The target was Ribonuclease Z from Flavobacteriales bacterium, possibly a single domain of the protein.

Target sequence: MKIEHSENFVIVKKDTNQLENFIISLETKINNQLRDKNMIIDLLDFSELTSDLLKLFLKLIVICQKSNNSFVIVNNHINLNEVSDEMMVVPTIQEAKDIVEMEIIERELGM

Starting minibinder sequence: DDEEIAREIERQFRIIARLLARLIPSKTFDRRARRAKRYLELIRRLLRRGRFYRPRLLKRRLRRLRRLRRVLLRFIRRSR

Computed backbone of the complex, before any changes:
Amino acid sequence: MKIEHSENFVIVKKDTNQLENFIISLETKINNQLRDKNMIIDLLDFSELTSDLLKLFLKLIVICQKSNNSFVIVNNHINLNEVSDEMMVVPTIQEAKDIVEMEIIERELGM
Amino acid sequence: DDEEIAREIERQFRIIARLLARLIPSKTFDRRARRAKRYLELIRRLLRRGRFYRPRLLKRRLRRLRRLRRVLLRFIRRSR
């Protein structure tokens, strides 16, 4: 996996292998090196992503929710109408950045 | 429907913009007004880009705008 740090978030790119292995590595990082970070998960290279496979991220979403951090998935292959309301999935990195900034403001203002 | 919700979002934008213009300058209100203005810019940008693949998000965005309006009204009442 490739990790890009920015002031308000980190971008984690899946660049290898099975989704399950990526999720295991990501959970380890979220609990350690990336603790308390707003997360953008770049899955643009994963054209096989389905709504069922997205459910594998639910545990990680809950971890980030408990620490009041954003968790935004980026993929432009999935049908967004099939994605559950707990999951924030957007088609571009820029939209994910905008969502994270919006959520930071929502937390600051008590919205 | 989606078109009705989009019109209500634009109505809330106008109400919130008027409320922001009424905030009396203070360090706390000035910062909060700036963040609220930024939020309006971001949500409008996202709505322009996402209208075809984000039908469920319109209702979520409307709820957030209504909350922002209530927050700003509280700030205005406390400044009087």
């Amino acid at each position: 996996m490739k990790i890009e740090h920015s002031e308000n978030f980190v971008i984690v790119k899946k660049d290898t292998n099975q989704l399950e292995n990526f999720i295991i590595s990501l959970e380890t990082k979220i609990n350690n090196q990336l603790r308390d970070k707003n997360m953008i998960i770049d899955l643009l290279d994963f054209s096989e992503l389905t709504s069922d496979l997205l459910k594998l991220f639910l545990k990680l979403i809950v971890i980030c929710q408990k620490s009041n951090n954003s968790f935004v998935i980026v993929n432009n292959h999935i049908n967004l109408n099939e994605v559950s309301d707990e999951m924030m999935v957007v088609p571009t990195i820029q939209e994910a950045k905008d969502i994270v900034e919006m959520e930071i403001i929502e937390r600051e203002l008590g919205m | 429907d989606d078109e009705e919700i989009a019109r209500e979002i634009e109505r809330q934008f106008r109400i919130i913009a008027r409320l922001l213009a009424r905030l009396i300058p203070s360090k706390t209100f000035d910062r909060r007004a700036r963040r609220a203005k930024r939020y309006l810019e971001l949500i409008r940008r996202l709505l322009r880009r996402g209208r075809f693949y984000r039908p469920r998000l319109l209702k979520r965005r409307l709820r957030r705008l209504r909350r922002l309006r209530r927050v700003l009204l509280r700030f205005i009442r406390r400044s009087r």

All structures and binding outcomes described here came from computation, and none was measured experimentally.

## Mutant 1

R60K/R67K left computed binding essentially unchanged. In the binder's third helix, Arg60 had hydrogen-bonded to the backbone of target Asp85, whereas Lys60 found no stable partner. Lys67 preserved the packing against target Met111 and added a hydrogen bond to the Gly110 backbone. Both substitutions conserved the positive charge, and the loss and gain may have offset each other. Neither was retained.

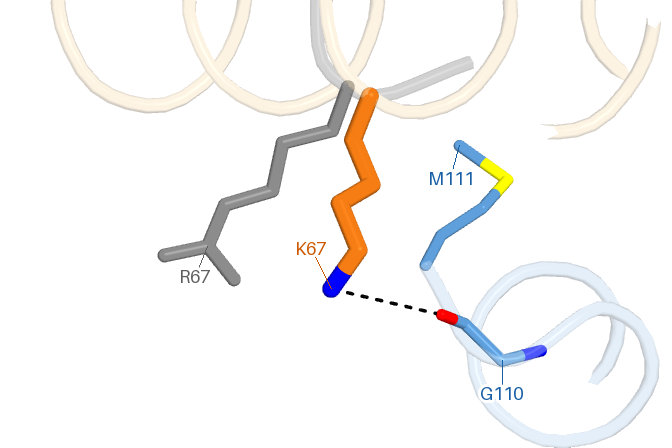
R67K near target Gly110 and Met111, with the old side chain in gray, the new one in orange and target residues in blue. Throughout, dashed lines are the polar contacts of just the one model drawn; only those that persist from model to model count as bonds in the text.

## Mutant 2

R35M/V71I was predicted to improve binding. In the binder's second helix, Arg35 had packed against target Ile105 and formed a salt bridge with Glu108. Met35 gave up the bridge but lay against Ile105, Glu108 and Leu109. In the third helix, Val71 had only grazed target Leu109 and Gly110, while the larger Ile71 packed against Met111. Binder Leu46 lost contact with target Met102. Broader nonpolar coverage may explain the gain, although neither substitution could be credited alone. This mutant became the parent sequence.

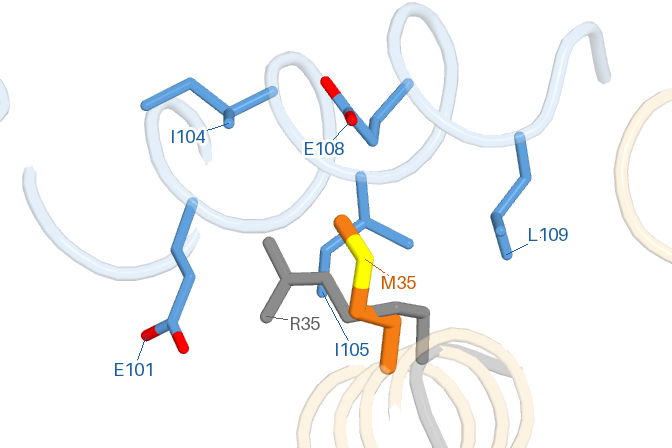
R35M with target Glu101, Ile104, Ile105, Glu108 and Leu109.

## Mutant 3

The predicted effect of L46M/L57R was neutral. Binder position 46, in the second helix, made no persistent contact as either leucine or methionine. In the third helix, Arg57 packed against target Met88 as Leu57 had, and added hydrogen bonds to the backbone of Met87 and Val89. Binder Ile43 lost contact with target Met102. The added bonds brought no net benefit, and the parent sequence was kept.

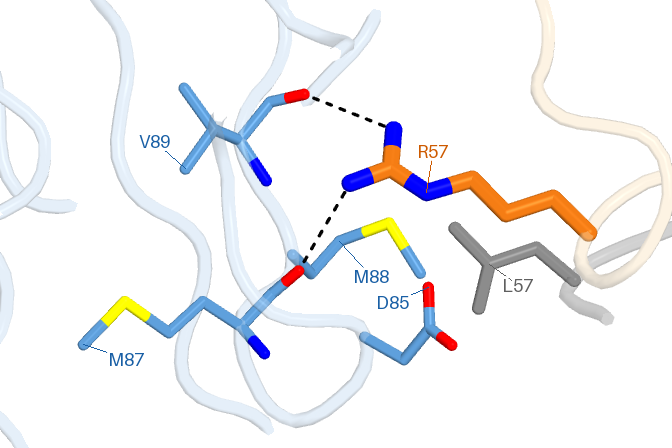
L57R with target Asp85, Met87, Met88 and Val89.

## Mutant 4

With Y39W/R51K, computed binding went down. Trp39, in the binder's second helix, reproduced the tyrosine's packing against target Met102, Ile105, Glu106 and Met111 and its hydrogen bond to Glu106. In the loop between the second and third helices, Lys51 still touched target Pro91 but lacked the salt bridge from Arg51 to Glu95. Binder Leu46 regained target Met102. The missing bridge or a poorer fit of the bulkier ring could have been responsible, and both substitutions were discarded.

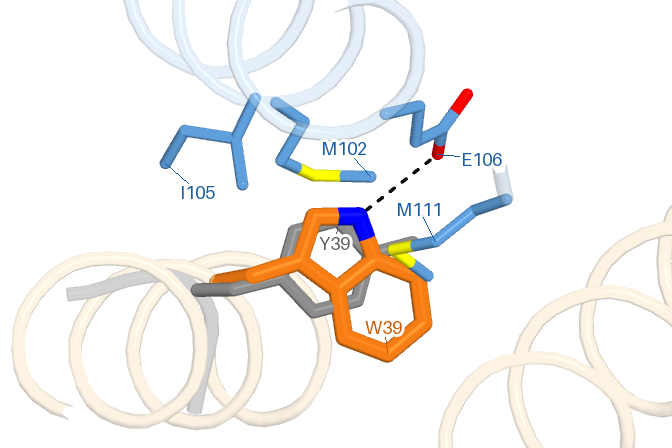
Y39W with target Met102, Ile105, Glu106 and Met111.

## Mutant 5

Y53K/R54Y made no appreciable difference to computed binding. In the binder loop, Tyr53 had packed against target Leu80, a contact that passed to Tyr54 as Lys53 disengaged. Lost with Arg54 were backbone hydrogen bonds to target Val83, Ser84 and Met87, packing on Val83 and a salt bridge with Asp85. Binder Arg56, Leu57 and Arg60 gained contacts with target Val83, Ile99 and Met88, respectively, which may have compensated. The parent sequence stayed in place.

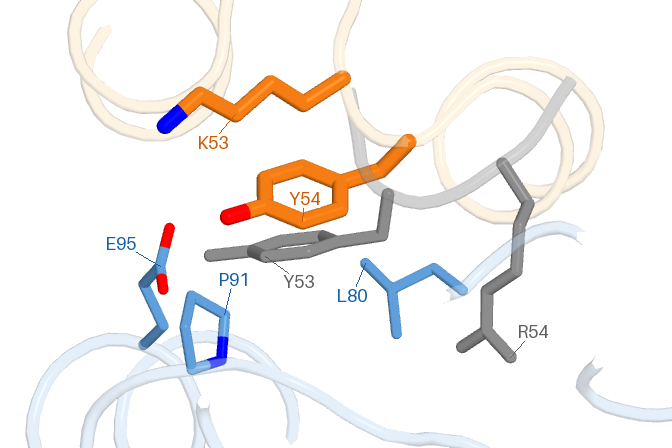
R54Y and Y53K with target Leu80, Pro91 and Glu95, the old binder superimposed on the new pose.

## Mutant 6

Y39I/R49N was computed to be strongly unfavorable and was dropped. In the binder's second helix, Tyr39 had spanned target Met102, Ile105, Glu106 and Met111, while Arg49 had packed against Glu95 and paired with Asp98. The mutant could not be placed reliably on the target, so its contacts were unknown. Isoleucine lacks the ring and hydroxyl of tyrosine, and asparagine lacks the reach and charge of arginine, so either loss could have mattered.

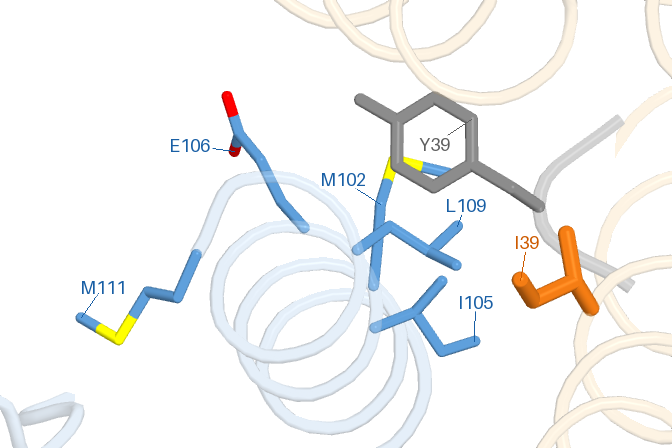
Y39I with target Met102, Ile105, Glu106, Leu109 and Met111.

## Mutant 7

I43V/R64L was expected neither to help nor to hurt. Shortening Ile43 in the binder's second helix left only a marginal contact with target Met102. In the third helix, Arg64 had packed against target Glu106 and Met111, with a salt bridge to the former and a backbone hydrogen bond to the latter. Leu64 kept only the Met111 packing, and binder Arg67 lost a hydrogen bond to target Gly110. The polar contacts of Arg64 thus appeared dispensable, though the mutant was not adopted.

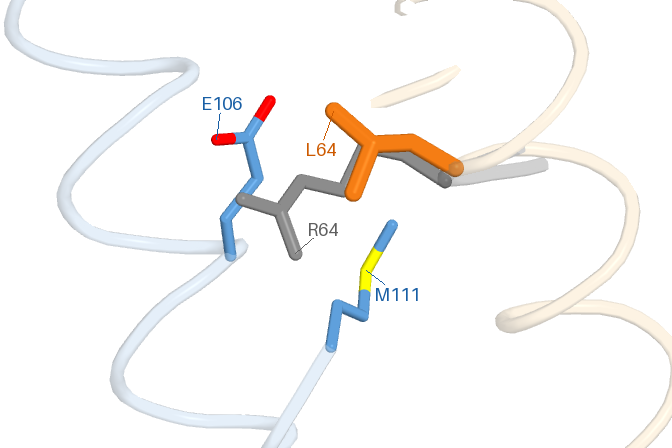
R64L with target Glu106 and Met111.

## Mutant 8

Computed binding went up with R32H/R56I. His32, in the binder's second helix, packed against target Leu109, and Ile56, in the third, against target Asp85, just as the arginines had. Binder Ile43 and Arg61 both lost their packing on target Met102. The contacts therefore did not explain the improvement. Both substitutions were carried into the new parent sequence.

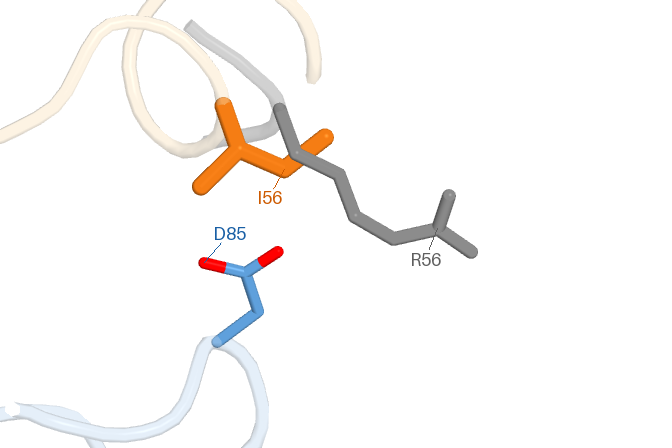
R56I beside target Asp85.

## Mutant 9

For R51V/R64L, computed binding stayed about level. Val51 in the binder loop replaced the salt bridge to target Glu95 with packing, and Leu64 again retained only target Met111. Binder Arg49, Tyr53 and Arg54 lost interactions with target Asp98, Glu95 and Val83, respectively. Meanwhile, binder Ile43 gained target Met102, and Leu46 gained Asp98 and Ile99. New packing may have balanced the polar losses, suggesting that the bridge from position 51 was not essential. The parent sequence was retained.

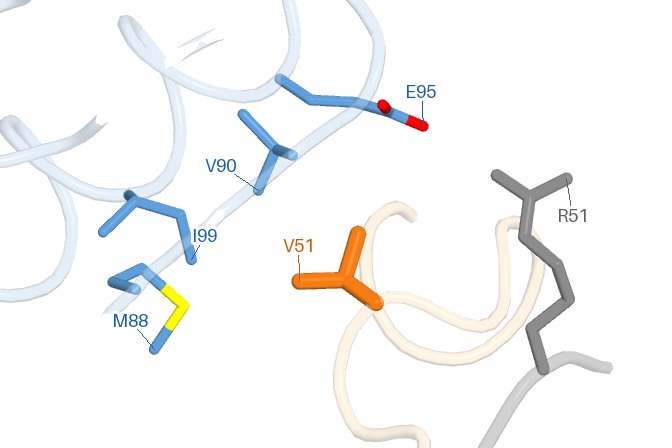
R51V with target Met88, Val90, Glu95 and Ile99, the old binder superimposed on the new pose.

## Mutant 10

A36L/R38A was predicted to impair binding severely. In the binder's second helix, Arg38 had lain across target Glu101 and Ile105 and formed a salt bridge with Glu101. Ala38 scarcely reached Ile105, and Leu36, like Ala36, only brushed target Leu109. In the loop, binder Arg51 lost its bridge to target Glu95, while Arg54 gained Leu80. Removal of the long, charged Arg38 was the likelier cause, although it was not tested alone. The mutant was discarded.

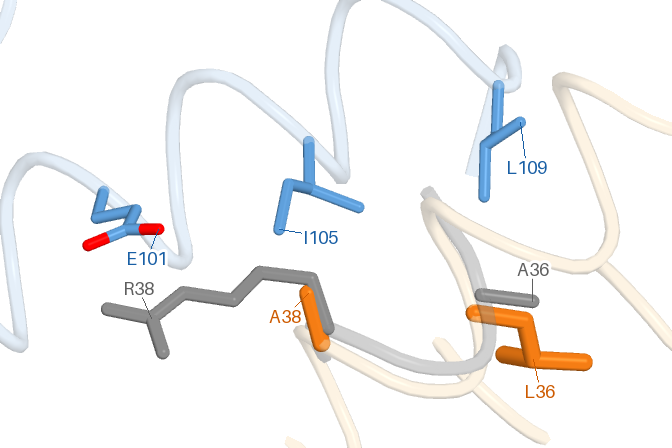
R38A and A36L with target Glu101, Ile105 and Leu109.

## Mutant 11

The predicted effect of R64F/L68A, both in the binder's third helix, was strongly negative. Phe64 packed against target Glu106 and Leu109 but lost the arginine's polar bonds and its contact with Met111. Ala68 no longer reached Met111 either. Binder Tyr39 also lost Met111, and Arg60 lost its hydrogen bond to target Asp85. Because Leu64 had been tolerated while keeping Met111, uncovering this methionine seemed a better explanation than the loss of charge. Neither substitution was kept.

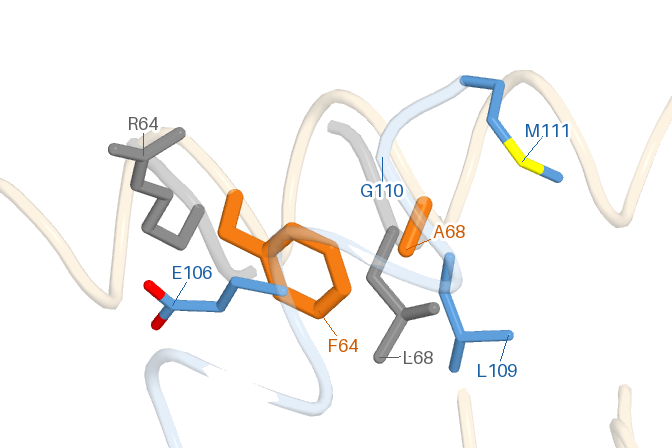
R64F and L68A with target Glu106, Leu109, Gly110 and Met111.

## Mutant 12

M35R/Y53P had little effect on computed binding. Restored to the binder's second helix, Arg35 covered target Ile105, Glu108 and Leu109 as methionine had, and re-formed the Glu108 salt bridge. In the loop, Pro53 kept target Leu80 but lost the tyrosine's Pro91 packing and Glu95 hydrogen bond, while binder Arg54 also reached Leu80. Position 35 apparently accepted either long side chain, unless opposing effects cancelled. The parent sequence was unchanged.

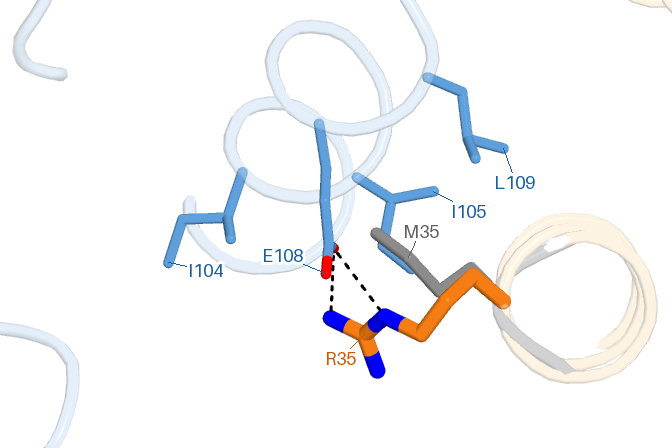
M35R with target Ile104, Ile105, Glu108 and Leu109.

## Mutant 13

R38T/R67Y was expected to hurt binding substantially. Thr38, in the binder's second helix, still packed against target Ile105 but lost both the packing and the salt bridge with Glu101. Tyr67, in the third helix, kept target Met111 and added Gly110. A penalty from the tyrosine could not be excluded, but this second large decline on shortening Arg38 pointed to the Glu101 pairing as important. The mutant was set aside.

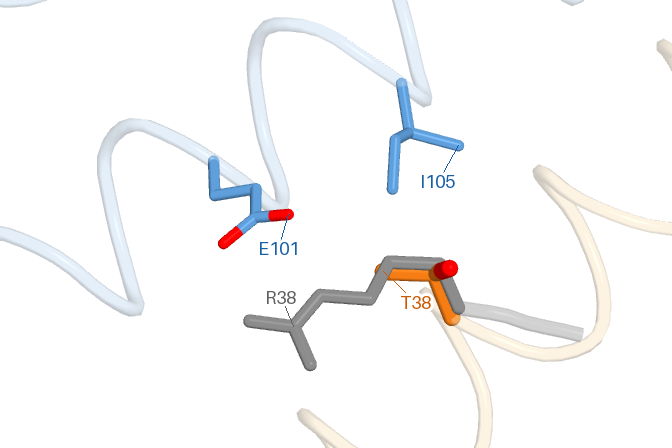
R38T with target Glu101 and Ile105.

## Mutant 14

Y53F/L57G was computed to be unfavorable. Phe53 in the binder loop held none of the tyrosine's contacts with target Leu80, Pro91 and Glu95, and Gly57 in the third helix lost target Met88. Binder Arg54 lost its Val83 packing and its bonds to Ser84 and Met87 on the target, although binder Ile43 and Leu46 gained packing elsewhere. Since lysine and proline had been tolerated at position 53, the more plausible cause was glycine, which lacks a side chain and tends to destabilize helices. The parent sequence was kept.

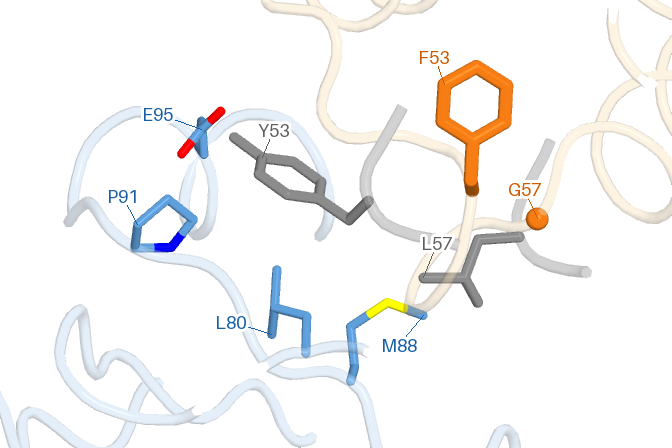
Y53F and L57G with target Leu80, Met88, Pro91 and Glu95.

## Mutant 15

R61T/R64F lowered computed binding. Both third-helix arginines of the binder had formed salt bridges with target Glu106. Thr61 merely grazed target Met102, and Phe64 again packed against Glu106 and Leu109 while losing Met111. Binder Tyr39 also lost Met111, and Arg51 and Arg60 lost polar bonds to target Glu95 and Asp85, despite new packing by binder Leu46, Leu57 and Arg60. The recurring loss of Met111 suggested that phenylalanine fitted poorly, and removing both Glu106 bridges may have contributed. The mutant was not taken forward.

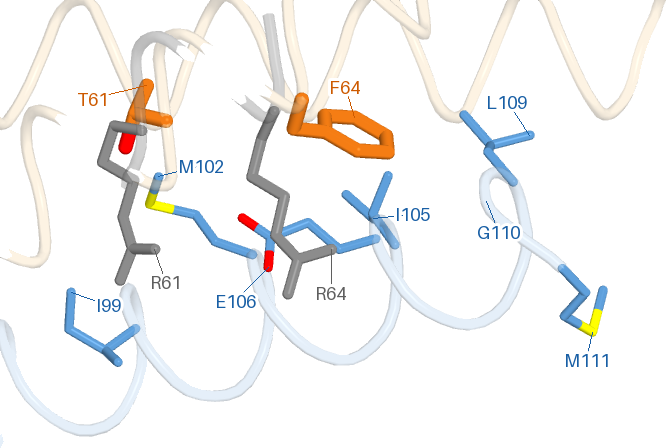
R64F and R61T with target Ile99, Met102, Ile105, Glu106, Leu109, Gly110 and Met111.

## Mutant 16

The predicted effect of R54Q/R64S was positive. In the binder loop, Arg54 had hydrogen-bonded to the backbone of target Val83, Ser84 and Met87. Gln54 bonded to the backbone of Met87 and Val89, kept the Val83 packing and added Leu80. In the third helix, Ser64 replaced the salt bridge to target Glu106 with a hydrogen bond and still touched Met111, though without bonding to its backbone. Binder Phe52, Leu57 and Arg61 gained packing on target Leu80, Ile99 and Met102, respectively, while Arg60 lost its bond to Asp85. The smaller side chains may have allowed a closer fit, but their contributions were not separated. Both were retained.

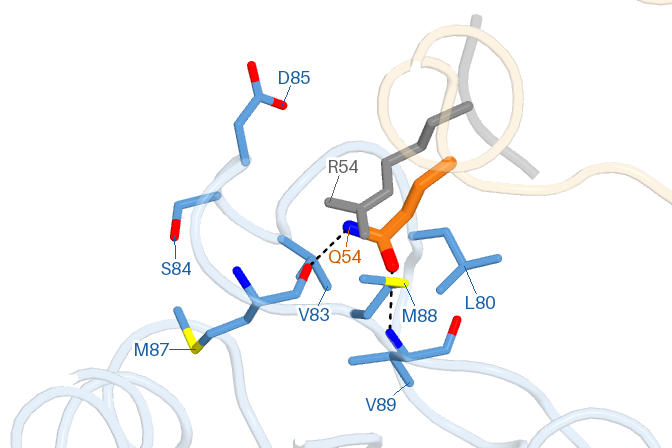
R54Q with target Leu80, Val83, Ser84, Asp85, Met87, Met88 and Val89.

## Final design

The best design overall was mutant 16, which carried R32H/R35M/R54Q/R56I/R64S/V71I. Its interface was modelled with confidence, and its predicted binding was far better than that of the starting sequence.

Final minibinder sequence: DDEEIAREIERQFRIIARLLARLIPSKTFDRHARMAKRYLELIRRLLRRGRFYQPILLKRRLRSLRRLRRILLRFIRRSR

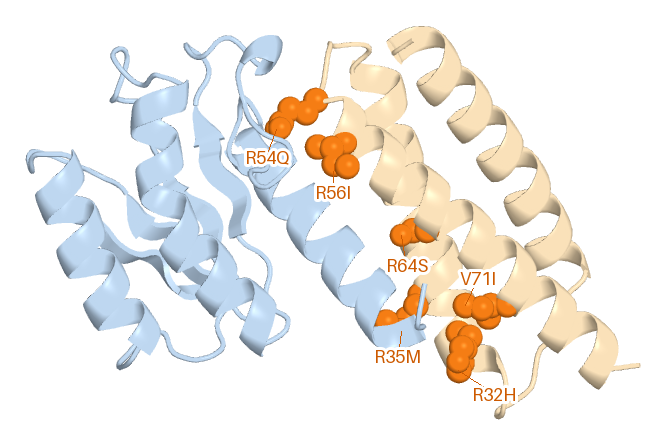
The final complex, with the target in pale blue, the binder in pale orange and side chains that differ from the start as orange spheres.

## What the predictions favored

Because substitutions came in pairs, preferences at single positions remained inferences. The predictions favored a binder that matched both the acidic and the nonpolar residues of the target helix running from Glu95 to Leu109. In the binder's second helix, the best-supported choices were Arg38, reaching target Glu101, and Tyr39, covering Met102, Ile105 and Met111 while bonding to Glu106. Position 35 suited a long side chain, methionine or arginine, over target Ile105 and Leu109. Binder Arg31, Arg45, Arg49 and Arg61 supplied further salt bridges, and Leu42 added packing.

In the binder's third helix, the predictions favored keeping target Met111 covered, with leucine at position 68 and serine, arginine or leucine at 64. Position 57 suited leucine or arginine against target Met88. In the binder loop, the best design used Gln54 to bond to the target backbone, while positions 51 and 53 tolerated some variety.

The changes to avoid, on these predictions, were short side chains at binder position 38, replacement of Tyr39, glycine at 57 and phenylalanine at 64, particularly with Leu68 shortened. Arginine was not favored everywhere on this acidic surface, as each improving mutant removed at least one.